Notes on designing a minibinder against a helix-turn-helix transcriptional regulator

The target is a helix-turn-helix transcriptional regulator from Actinotignum urinale; the sequence used may be a single domain of it. The structures and the changes in binding described here were all computed, and none was measured.

Target sequence: MSAILTDDFKAKINSLGITQLAVAKMMGITPQQFNQIWNGNAQPSTTFIVKAIQAGLGENFSDIAEARAEESQQQK
Starting binder, the first incumbent: SSEEEAEEIAEAIAELMEEILREEGNDLEVLKSIFEIFAKRVEELLEDGSPESMKLINELIKYLPKLLKRIEELEEES

In silico complex, binder last:
Amino acid sequence: MSAILTDDFKAKINSLGITQLAVAKMMGITPQQFNQIWNGNAQPSTTFIVKAIQAGLGENFSDIAEARAEESQQQK
Amino acid sequence: SSEEEAEEIAEAIAELMEEILREEGNDLEVLKSIFEIFAKRVEELLEDGSPESMKLINELIKYLPKLLKRIEELEEES
Repeated sequence: MSAILTDDFKAKINSLGITQLAVAKMMGITPQQFNQIWNGNAQPSTTFIVKAIQAGLGENFSDIAEARAEESQQQK
Repeated sequence: SSEEEAEEIAEAIAELMEEILREEGNDLEVLKSIFEIFAKRVEELLEDGSPESMKLINELIKYLPKLLKRIEELEEES
């Protein structure tokens, strides 16, 4: 099992109307780390999820990330 | 019922977190170790991925922001 950001979390972030740089600053992580997780090039760590909750971007783990083993969806 | 069991688990986690902060709340190295233990537990539960494991993750994750905030406060003070 691996963790990926949920579509709902990504939609919430996009709805803020601010840059990924600004979101990363809100969370206290580097923009590079945020971008890697956003694009699926790195998994969101537990610390990432905790920092997203601290920033008011979610209330639970499931609001931010989900487990995906082999059913990654390549939907356009 | 499973809702009553989830509430009992959530109450147990809340009581544990309050006790940790009461007893160890000024010991930076201990709080960091506890955060790492909880974080490792979250990752183990994610690897399992069962509905029960995901329920526990959601309960554990709620209390980690408070713990992390306390750690960050102590790091600024020292």

The first mutant carried G49Y + L64Q + P65F, one substitution in a binder loop and two in helix 3. It was predicted to impair binding severely. In the incumbent, binder L64 packed against target V50, and P65 packed against V50 and I53 while its backbone hydrogen-bonded to Q54; G49 only grazed M1. With the three substitutions the model no longer placed the binder with confidence, so no new contacts can be read. One likely contributor is L64Q, which offered a polar side chain to a greasy neighbour, but the three changes were not separated. The starting design stayed the incumbent.

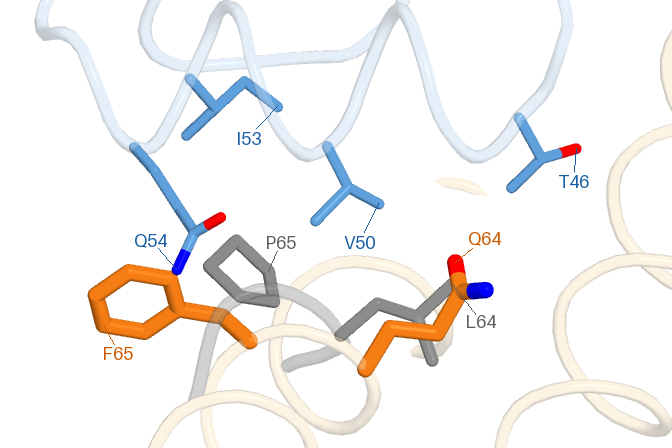
P65F and L64Q near target residues T46, V50, I53 and Q54, with the old side chains in gray, the new ones in orange and the target in blue. These views use one predicted model apiece and draw its polar contacts as dashes; the text goes by what most predictions agree on, which may be fewer bonds.

The next mutant combined F35K in helix 2 with M54Q + I57V in helix 3. Predicted binding was much weaker. Binder F35 had packed on target V50, while M54 and I57 had both packed on target F61. Again the model gave no dependable placement for the mutant. F35K and M54Q both replaced hydrophobic side chains with polar ones, one of them charged, and that probably suited V50 and F61 poorly. I57V was a much milder change, though nothing here clears it. The incumbent was unchanged.

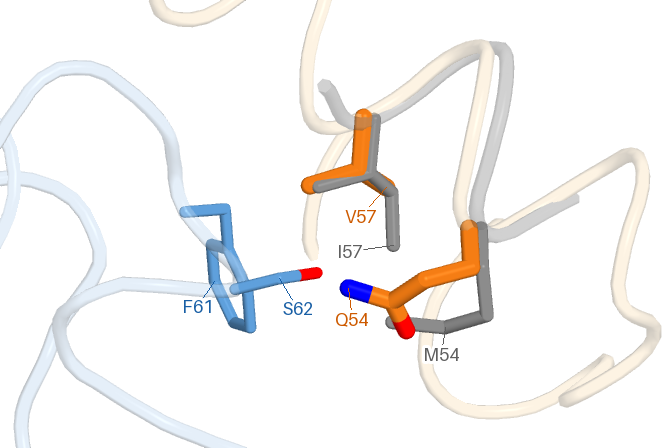
M54Q and I57V laid onto the earlier design's pose, beside target residues F61 and S62.

The third mutant carried I61L + P65V + K69N, all in helix 3. It was predicted to bind more tightly, and it became the incumbent. Binder I61 had touched target I49, V50, I53, N60 and F61; L61 kept I49, I53 and F61. V65 still packed on V50 and I53 and added Q54, although the backbone hydrogen bond from position 65 was gone. K69 had made only slight contact with Q54, whereas N69 hydrogen-bonded to it, as did the unchanged E72. Some contacts were lost elsewhere: L46 left A3 and A67, and N58 gave up its hydrogen bond to the backbone of S62. The gain may reflect the better polar match around Q54, but the three substitutions arrived together.

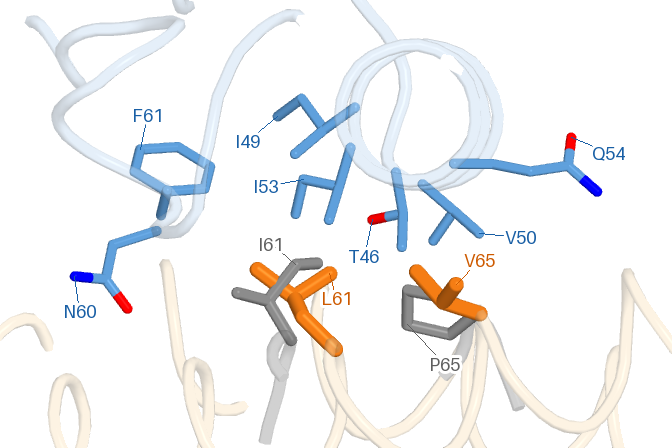
I61L and P65V among target residues T46, I49, V50, I53, Q54, N60 and F61.

Next came L46V in helix 2 with E72Q in helix 3. The pair was predicted to be beneficial, and both substitutions were carried forward in the new incumbent. Binder L46 had packed on target F61; V46 kept that contact and added M1. Nearby, the unchanged E43 also came to pack on M1. Q72 hydrogen-bonded to target Q54 just as E72 had. The shorter side chain at position 46 may have let the helix sit more comfortably against M1, though the share owed to each change is unknown.

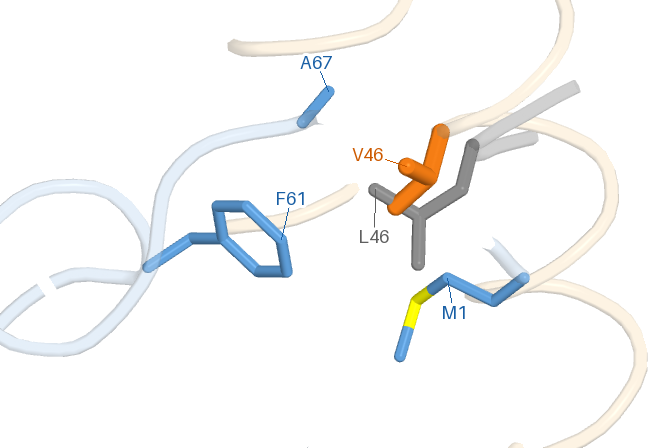
L46V beside target residues M1, F61 and A67.

The following mutant had L61K + L64Y + Q72M, all in helix 3. It was predicted to be strongly deleterious. In the incumbent, binder L61 packed on target I49, I53 and F61, L64 packed on V50, and Q72 hydrogen-bonded to Q54. None of these contacts could be confirmed afterwards, because the mutant's position on the target was uncertain. L61K is a plausible culprit, since it put a positive charge where three hydrophobic residues had surrounded a leucine. The incumbent stood.

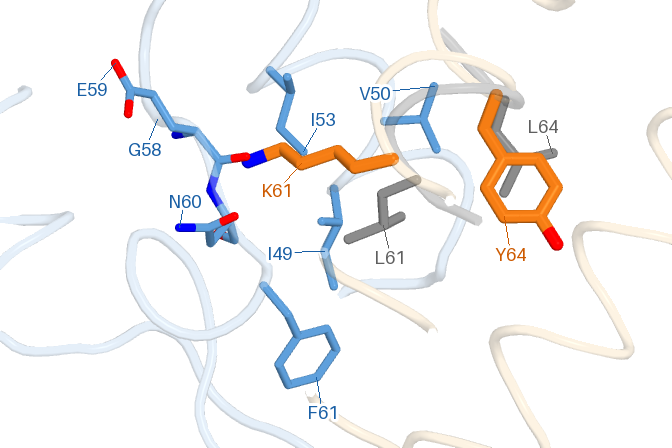
L61K and L64Y laid onto the earlier design's pose, with target residues I49, V50, I53, G58, E59, N60 and F61.

V46Y + D48E in helix 2 joined Q72T in helix 3 in the next mutant. Predicted binding was weaker, by a plain rather than a large margin, and the incumbent was kept. Here the complex was still modelled clearly. Y46 held target M1 and F61, added A3, and hydrogen-bonded to the backbone of A67. Position 48 had no steady contact before or after. T72, however, only grazed Q54, where Q72 had hydrogen-bonded. That lost bond may have cost more than the tyrosine's extra contacts returned, a reminder that a longer list of contacts need not mean a better prediction.

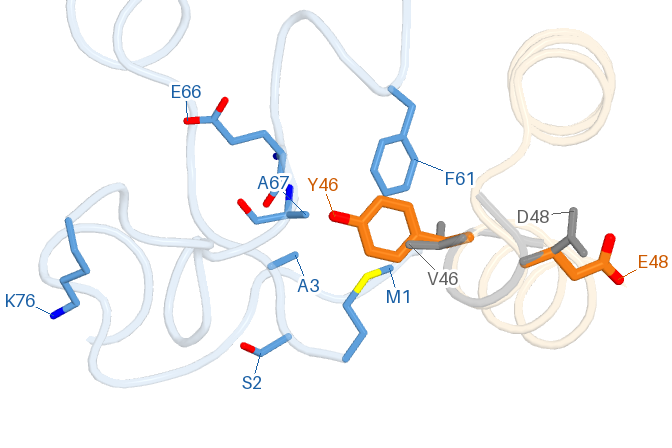
V46Y and D48E near target residues M1, S2, A3, F61, E66, A67 and K76.

The next mutant paired E43W + E47D in helix 2 with I57F in helix 3. It was predicted to impair binding by a large margin. Before the change, binder E43 packed on target M1, E47 made slight contact with M1, and I57 packed on F61. Afterwards the model could not settle the complex. Two of the substitutions introduced bulky aromatic rings at positions already in contact with the target, so crowding is a reasonable guess, but only a guess. All three changes were dropped.

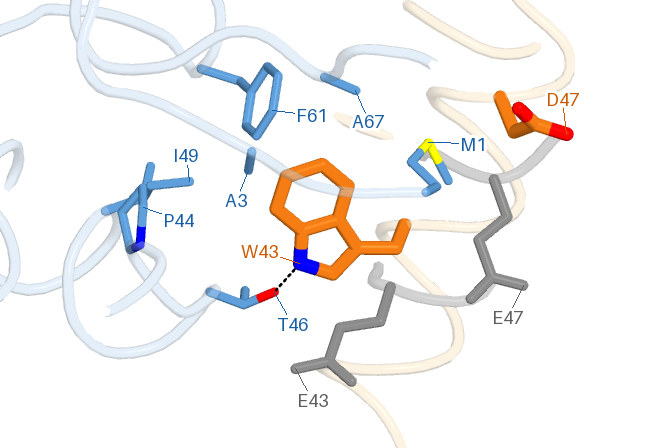
E43W and E47D around target residues M1, A3, P44, T46, I49, F61 and A67.

Then came E47A in helix 2 with L61Y + L68G in helix 3. The combination was predicted to be damaging, though not drastically so. Y61 packed on target T46, I49, V50 and F61, gaining two neighbours but losing I53. At position 68, leucine had packed on V50, K51 and Q54, while glycine only brushed Q54. A47 met M1 as lightly as E47 had. Contacts also shifted elsewhere, with E43 and V46 both leaving M1. The clearest loss was at position 68, where glycine has no side chain to pack with. The incumbent remained.

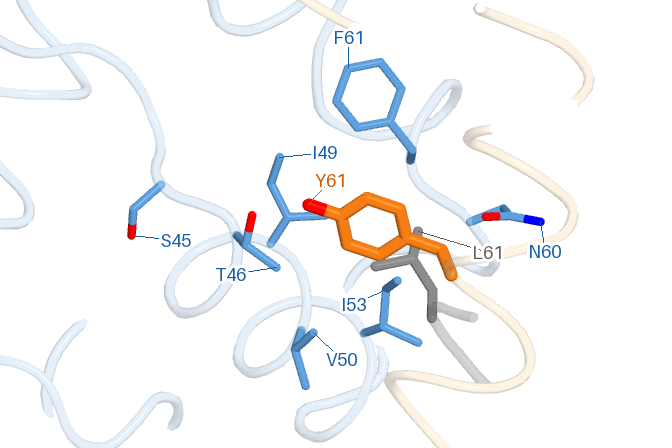
L61Y among target residues S45, T46, I49, V50, I53, N60 and F61.

L61F + L68I, both in helix 3, made up the next mutant. Predicted binding was much weaker. On paper the contacts looked healthy: F61 of the binder packed on target T46, I49, V50, I53 and F61, more partners than L61 had, and I68 kept V50 and Q54 while losing K51. At the other end of the interface, E43 and V46 moved off M1 and V42 moved off T46. The larger ring at position 61 may have shifted the binder, but the contacts do not account for so large a drop. The incumbent was retained.

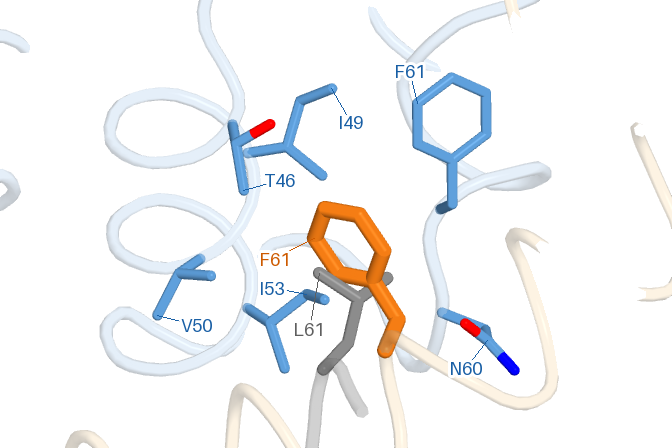
L61F beside target residues T46, I49, V50, I53, N60 and F61.

The mutant that followed carried F35W + E43H in helix 2 and L64V in helix 3. It was predicted to bind far more weakly. In the incumbent, binder F35 and L64 both packed on target V50, and E43 packed on M1. The modelled position became unreliable, so what replaced those contacts is unknown. F35W and L64V changed the size of two side chains facing the same valine, one larger and one smaller, and this may have upset the fit. None of the three was kept.

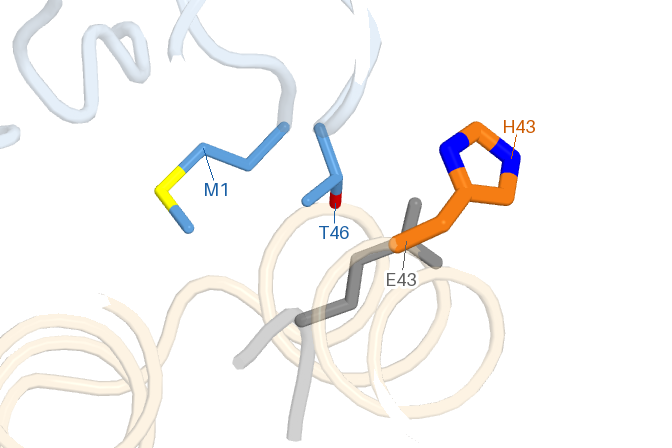
E43H near target residues M1 and T46.

Next, V46L in helix 2 was combined with M54F + V65P in helix 3. This mutant was predicted to be highly deleterious. L46 still packed on target F61 but lost M1, and E43 lost M1 as well. F54 packed on F61 just as M54 had. P65 packed on V50, I53 and Q54, one partner more than V65 had in the incumbent. Two of the changes, V46L and V65P, brought back residues from the starting design. The loss of packing on M1 may have contributed, but the contacts do not explain the size of the fall. The incumbent did not change.

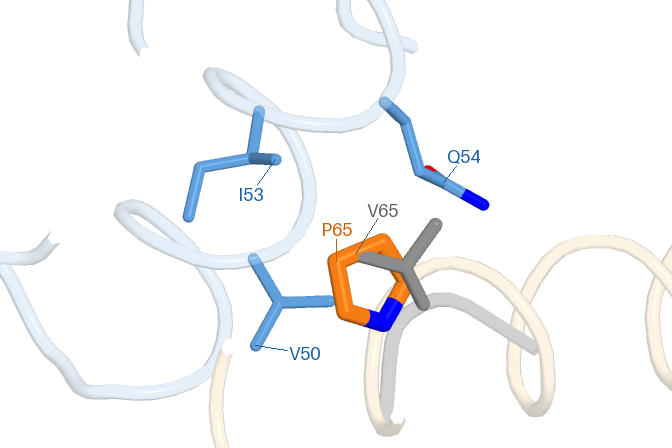
V65P beside target residues V50, I53 and Q54.

The next mutant held L16M in helix 1 and N69K in helix 3. It was predicted to impair binding, by a plain margin. Position 16 had no steady contact with the target in either version. Position 69 did change: N69 had hydrogen-bonded to target Q54, and K69 only skimmed it. The likeliest reason is that lost hydrogen bond, although an indirect effect of L16M cannot be excluded. N69 stayed in the incumbent.

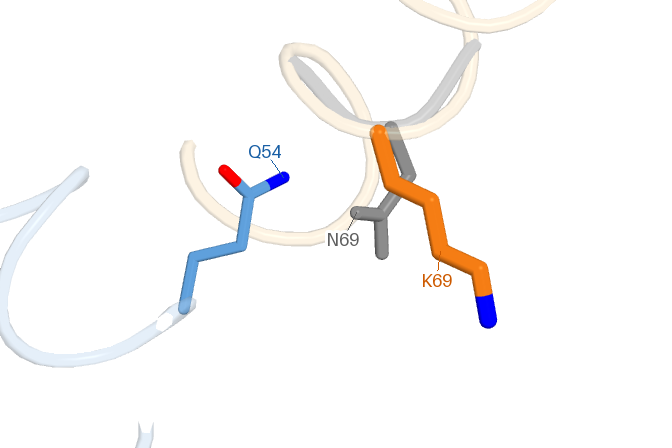
N69K next to target residue Q54.

F35V + E47F in helix 2 and L68I in helix 3 came next. Predicted binding was weaker by a wide margin. Binder F35 had packed on target V50, but V35 made no steady contact at all. F47 also lost the light touch on M1 that E47 had. I68 kept V50 and Q54 but not K51, and the unchanged Q72 lost its hydrogen bond to Q54. The smaller valine at position 35 probably fell short of V50, though several other contacts went at the same time. The incumbent was kept.

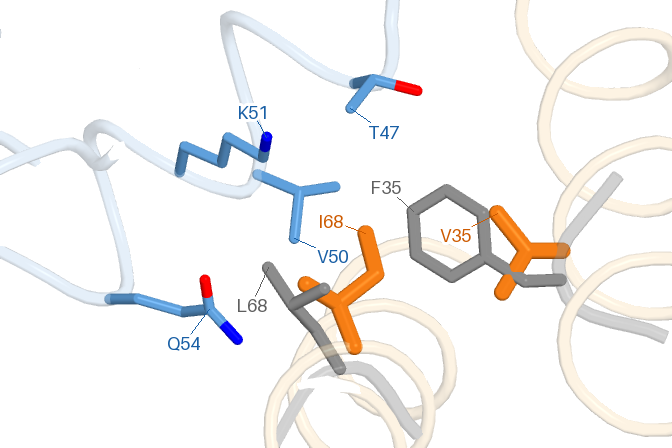
L68I and F35V with target residues T47, V50, K51 and Q54.

The next mutant had V46E in helix 2 and V65G in helix 3. It was predicted to be severely damaging. Binder V46 had packed on target M1 and F61, and V65 on I53 and Q54. With both substitutions in place, the binder could not be positioned reliably. A negative charge facing M1 and F61 is an unpromising exchange for a hydrophobic side chain, and may explain part of the result. Neither change was adopted.

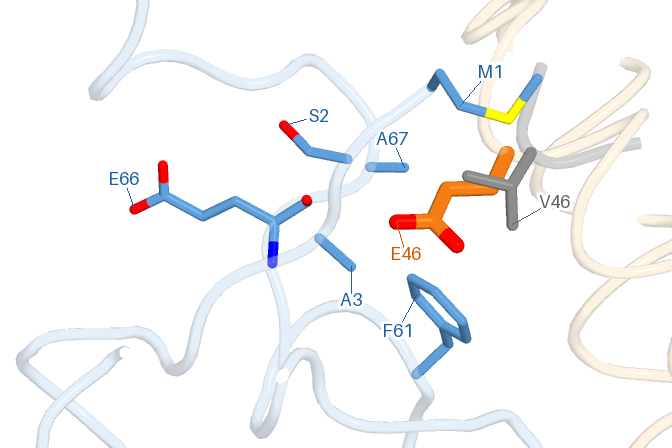
V46E among target residues M1, S2, A3, F61, E66 and A67.

E43M in helix 2 was then joined with L64F in helix 3. The double mutant was predicted to bind much more weakly. E43 had packed on target M1 and L64 on V50, and neither contact could be traced in the mutant because its placement was doubtful. Both new side chains were hydrophobic, so greasiness alone evidently did not suffice. The bulkier ring of F64 may have fitted poorly, but the pair was never split. The incumbent carried on.

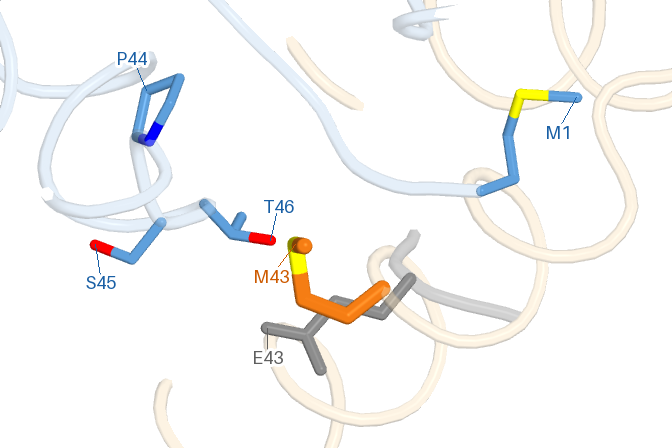
E43M near target residues M1, P44, S45 and T46.

The following mutant carried F35S in helix 2 with N58G + Q72S in helix 3. It was predicted to be very damaging. The incumbent's F35 packed on target V50; N58 packed on N60 and used its side chain to hydrogen-bond to the backbone of F61; Q72 hydrogen-bonded to Q54. The mutant's pose was too uncertain to show what remained. All three substitutions shortened a side chain that had been in contact, and glycine cannot supply the side-chain hydrogen bond of N58. The incumbent was left as it was.

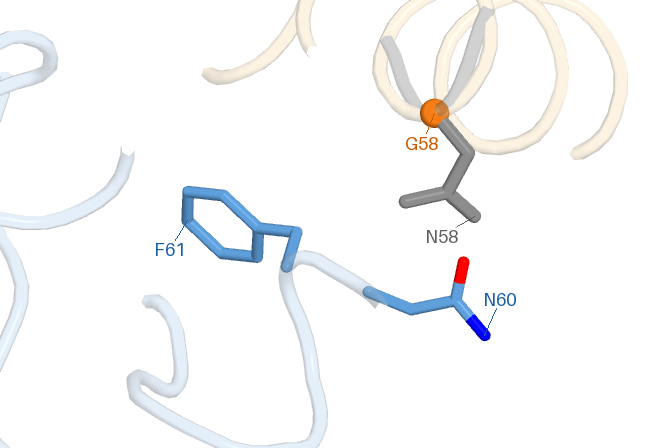
N58G laid onto the earlier design's pose, beside target residues N60 and F61.

A39H in helix 2 came with Q72T in helix 3. Predicted binding was much weaker. Binder A39 had packed on target T46, and Q72 had hydrogen-bonded to Q54; the model lost confidence in where the mutant sat. Q72T had appeared earlier in a mutant that was still modelled clearly and fell by less, which casts some suspicion on A39H. Histidine is much larger than alanine and may not have fitted beside T46. Both changes were discarded.

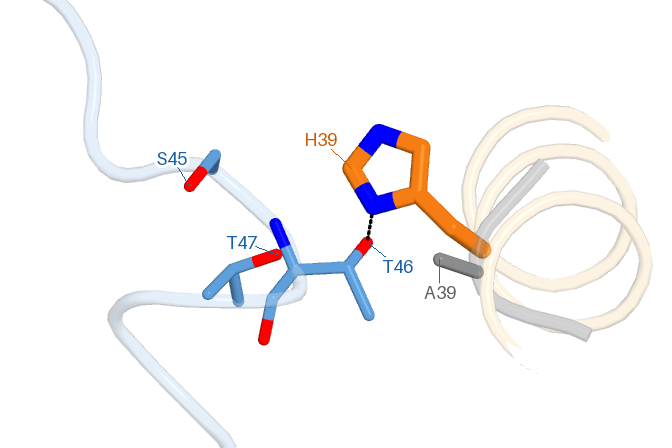
A39H near target residues S45, T46 and T47.

The next mutant combined S50T in the loop with M54F + I57V in helix 3. It was predicted to improve binding, and all three substitutions passed into the incumbent. Position 50 had no steady contact with the target before or after. F54 and V57 both packed on target F61, as M54 and I57 had. An aromatic ring at position 54 may suit the aromatic F61, with the smaller V57 making room, but the list of contacts did not change and so cannot confirm this. Both M54F and I57V had earlier been part of mutants that lost, which shows how much a substitution's company matters.

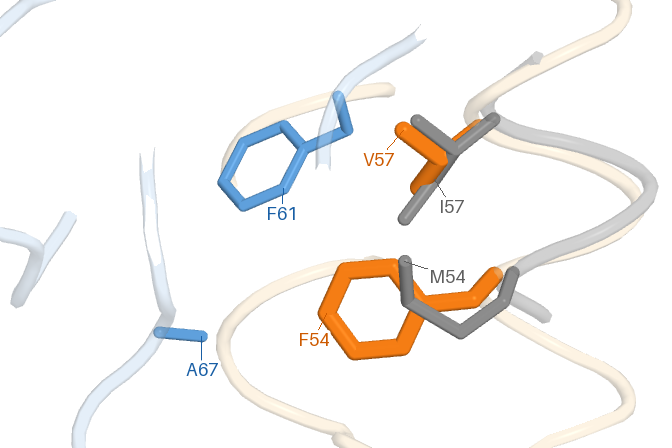
M54F and I57V beside target residues F61 and A67.

The next mutant carried E43T in helix 2 with N58V + V65L in helix 3. It was predicted to impair binding heavily, and the incumbent was kept. E43 had packed on target M1, V65 on I53 and Q54, and N58 on N60, with its side chain hydrogen-bonded to the backbone of F61. The mutant could not be placed with confidence. Valine cannot make the side-chain hydrogen bond that N58 made, which is a plausible part of the loss, though not one tested alone.

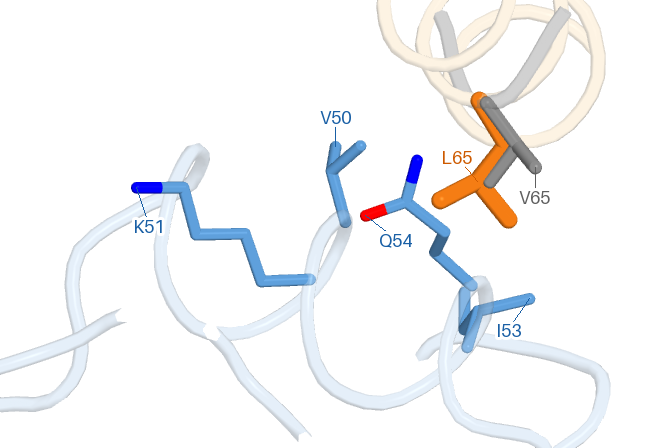
V65L laid onto the earlier design's pose, with target residues V50, K51, I53 and Q54.

The best design overall was therefore the one carrying L46V, S50T, M54F, I57V, I61L, P65V, K69N and E72Q, and it was predicted to bind far more tightly than the starting design.

Final binder: SSEEEAEEIAEAIAELMEEILREEGNDLEVLKSIFEIFAKRVEELVEDGTPESFKLVNELLKYLVKLLNRIQELEEES

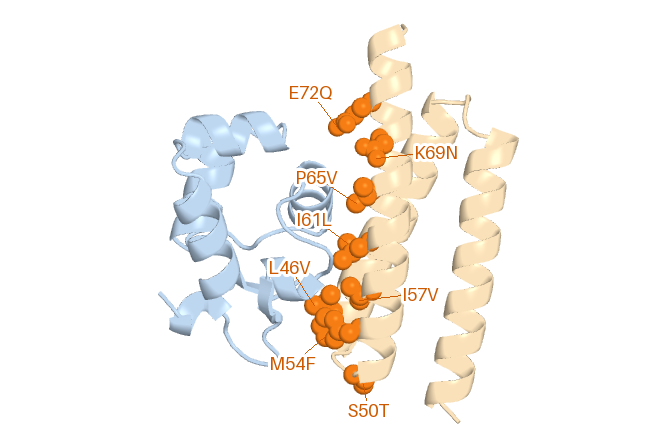
The whole final complex, with the target in pale blue, the binder in pale orange and the side chains that differ from the start as orange spheres.

What does this target want from a binder? The predictions favor a hydrophobic centre made by F35, L61, L64 and L68, facing target V50, I49, I53 and F61. Every replacement tried for F35, L64 or L68 sat in a mutant that lost, as did lysine, tyrosine and phenylalanine in place of L61. Near target F61, the best prediction paired F54 with the smaller V57. At position 46, valine belonged to a winning pair, while tyrosine, leucine and glutamate all came in losing mutants.

Around this centre, the predictions favor side chains that can hydrogen-bond. N58 reached the backbone of target F61, and N69 and Q72 both reached Q54. The case for N69 is the cleanest, because its return to lysine was accompanied only by a change that touched no target residue. V65, between these regions, was favored over the proline, phenylalanine, glycine and leucine tried there. Small A39 beside T46 and E43 beside M1 also survived every challenge.

The things to avoid are charge in the hydrophobic centre, unneeded bulk, and the loss of hydrogen bonds to Q54 or to the backbone of F61. Most substitutions were tested in company, so these are preferences rather than proven rules for single residues. Nor should contacts simply be counted: some mutants touched more of the target and were still predicted to bind more weakly.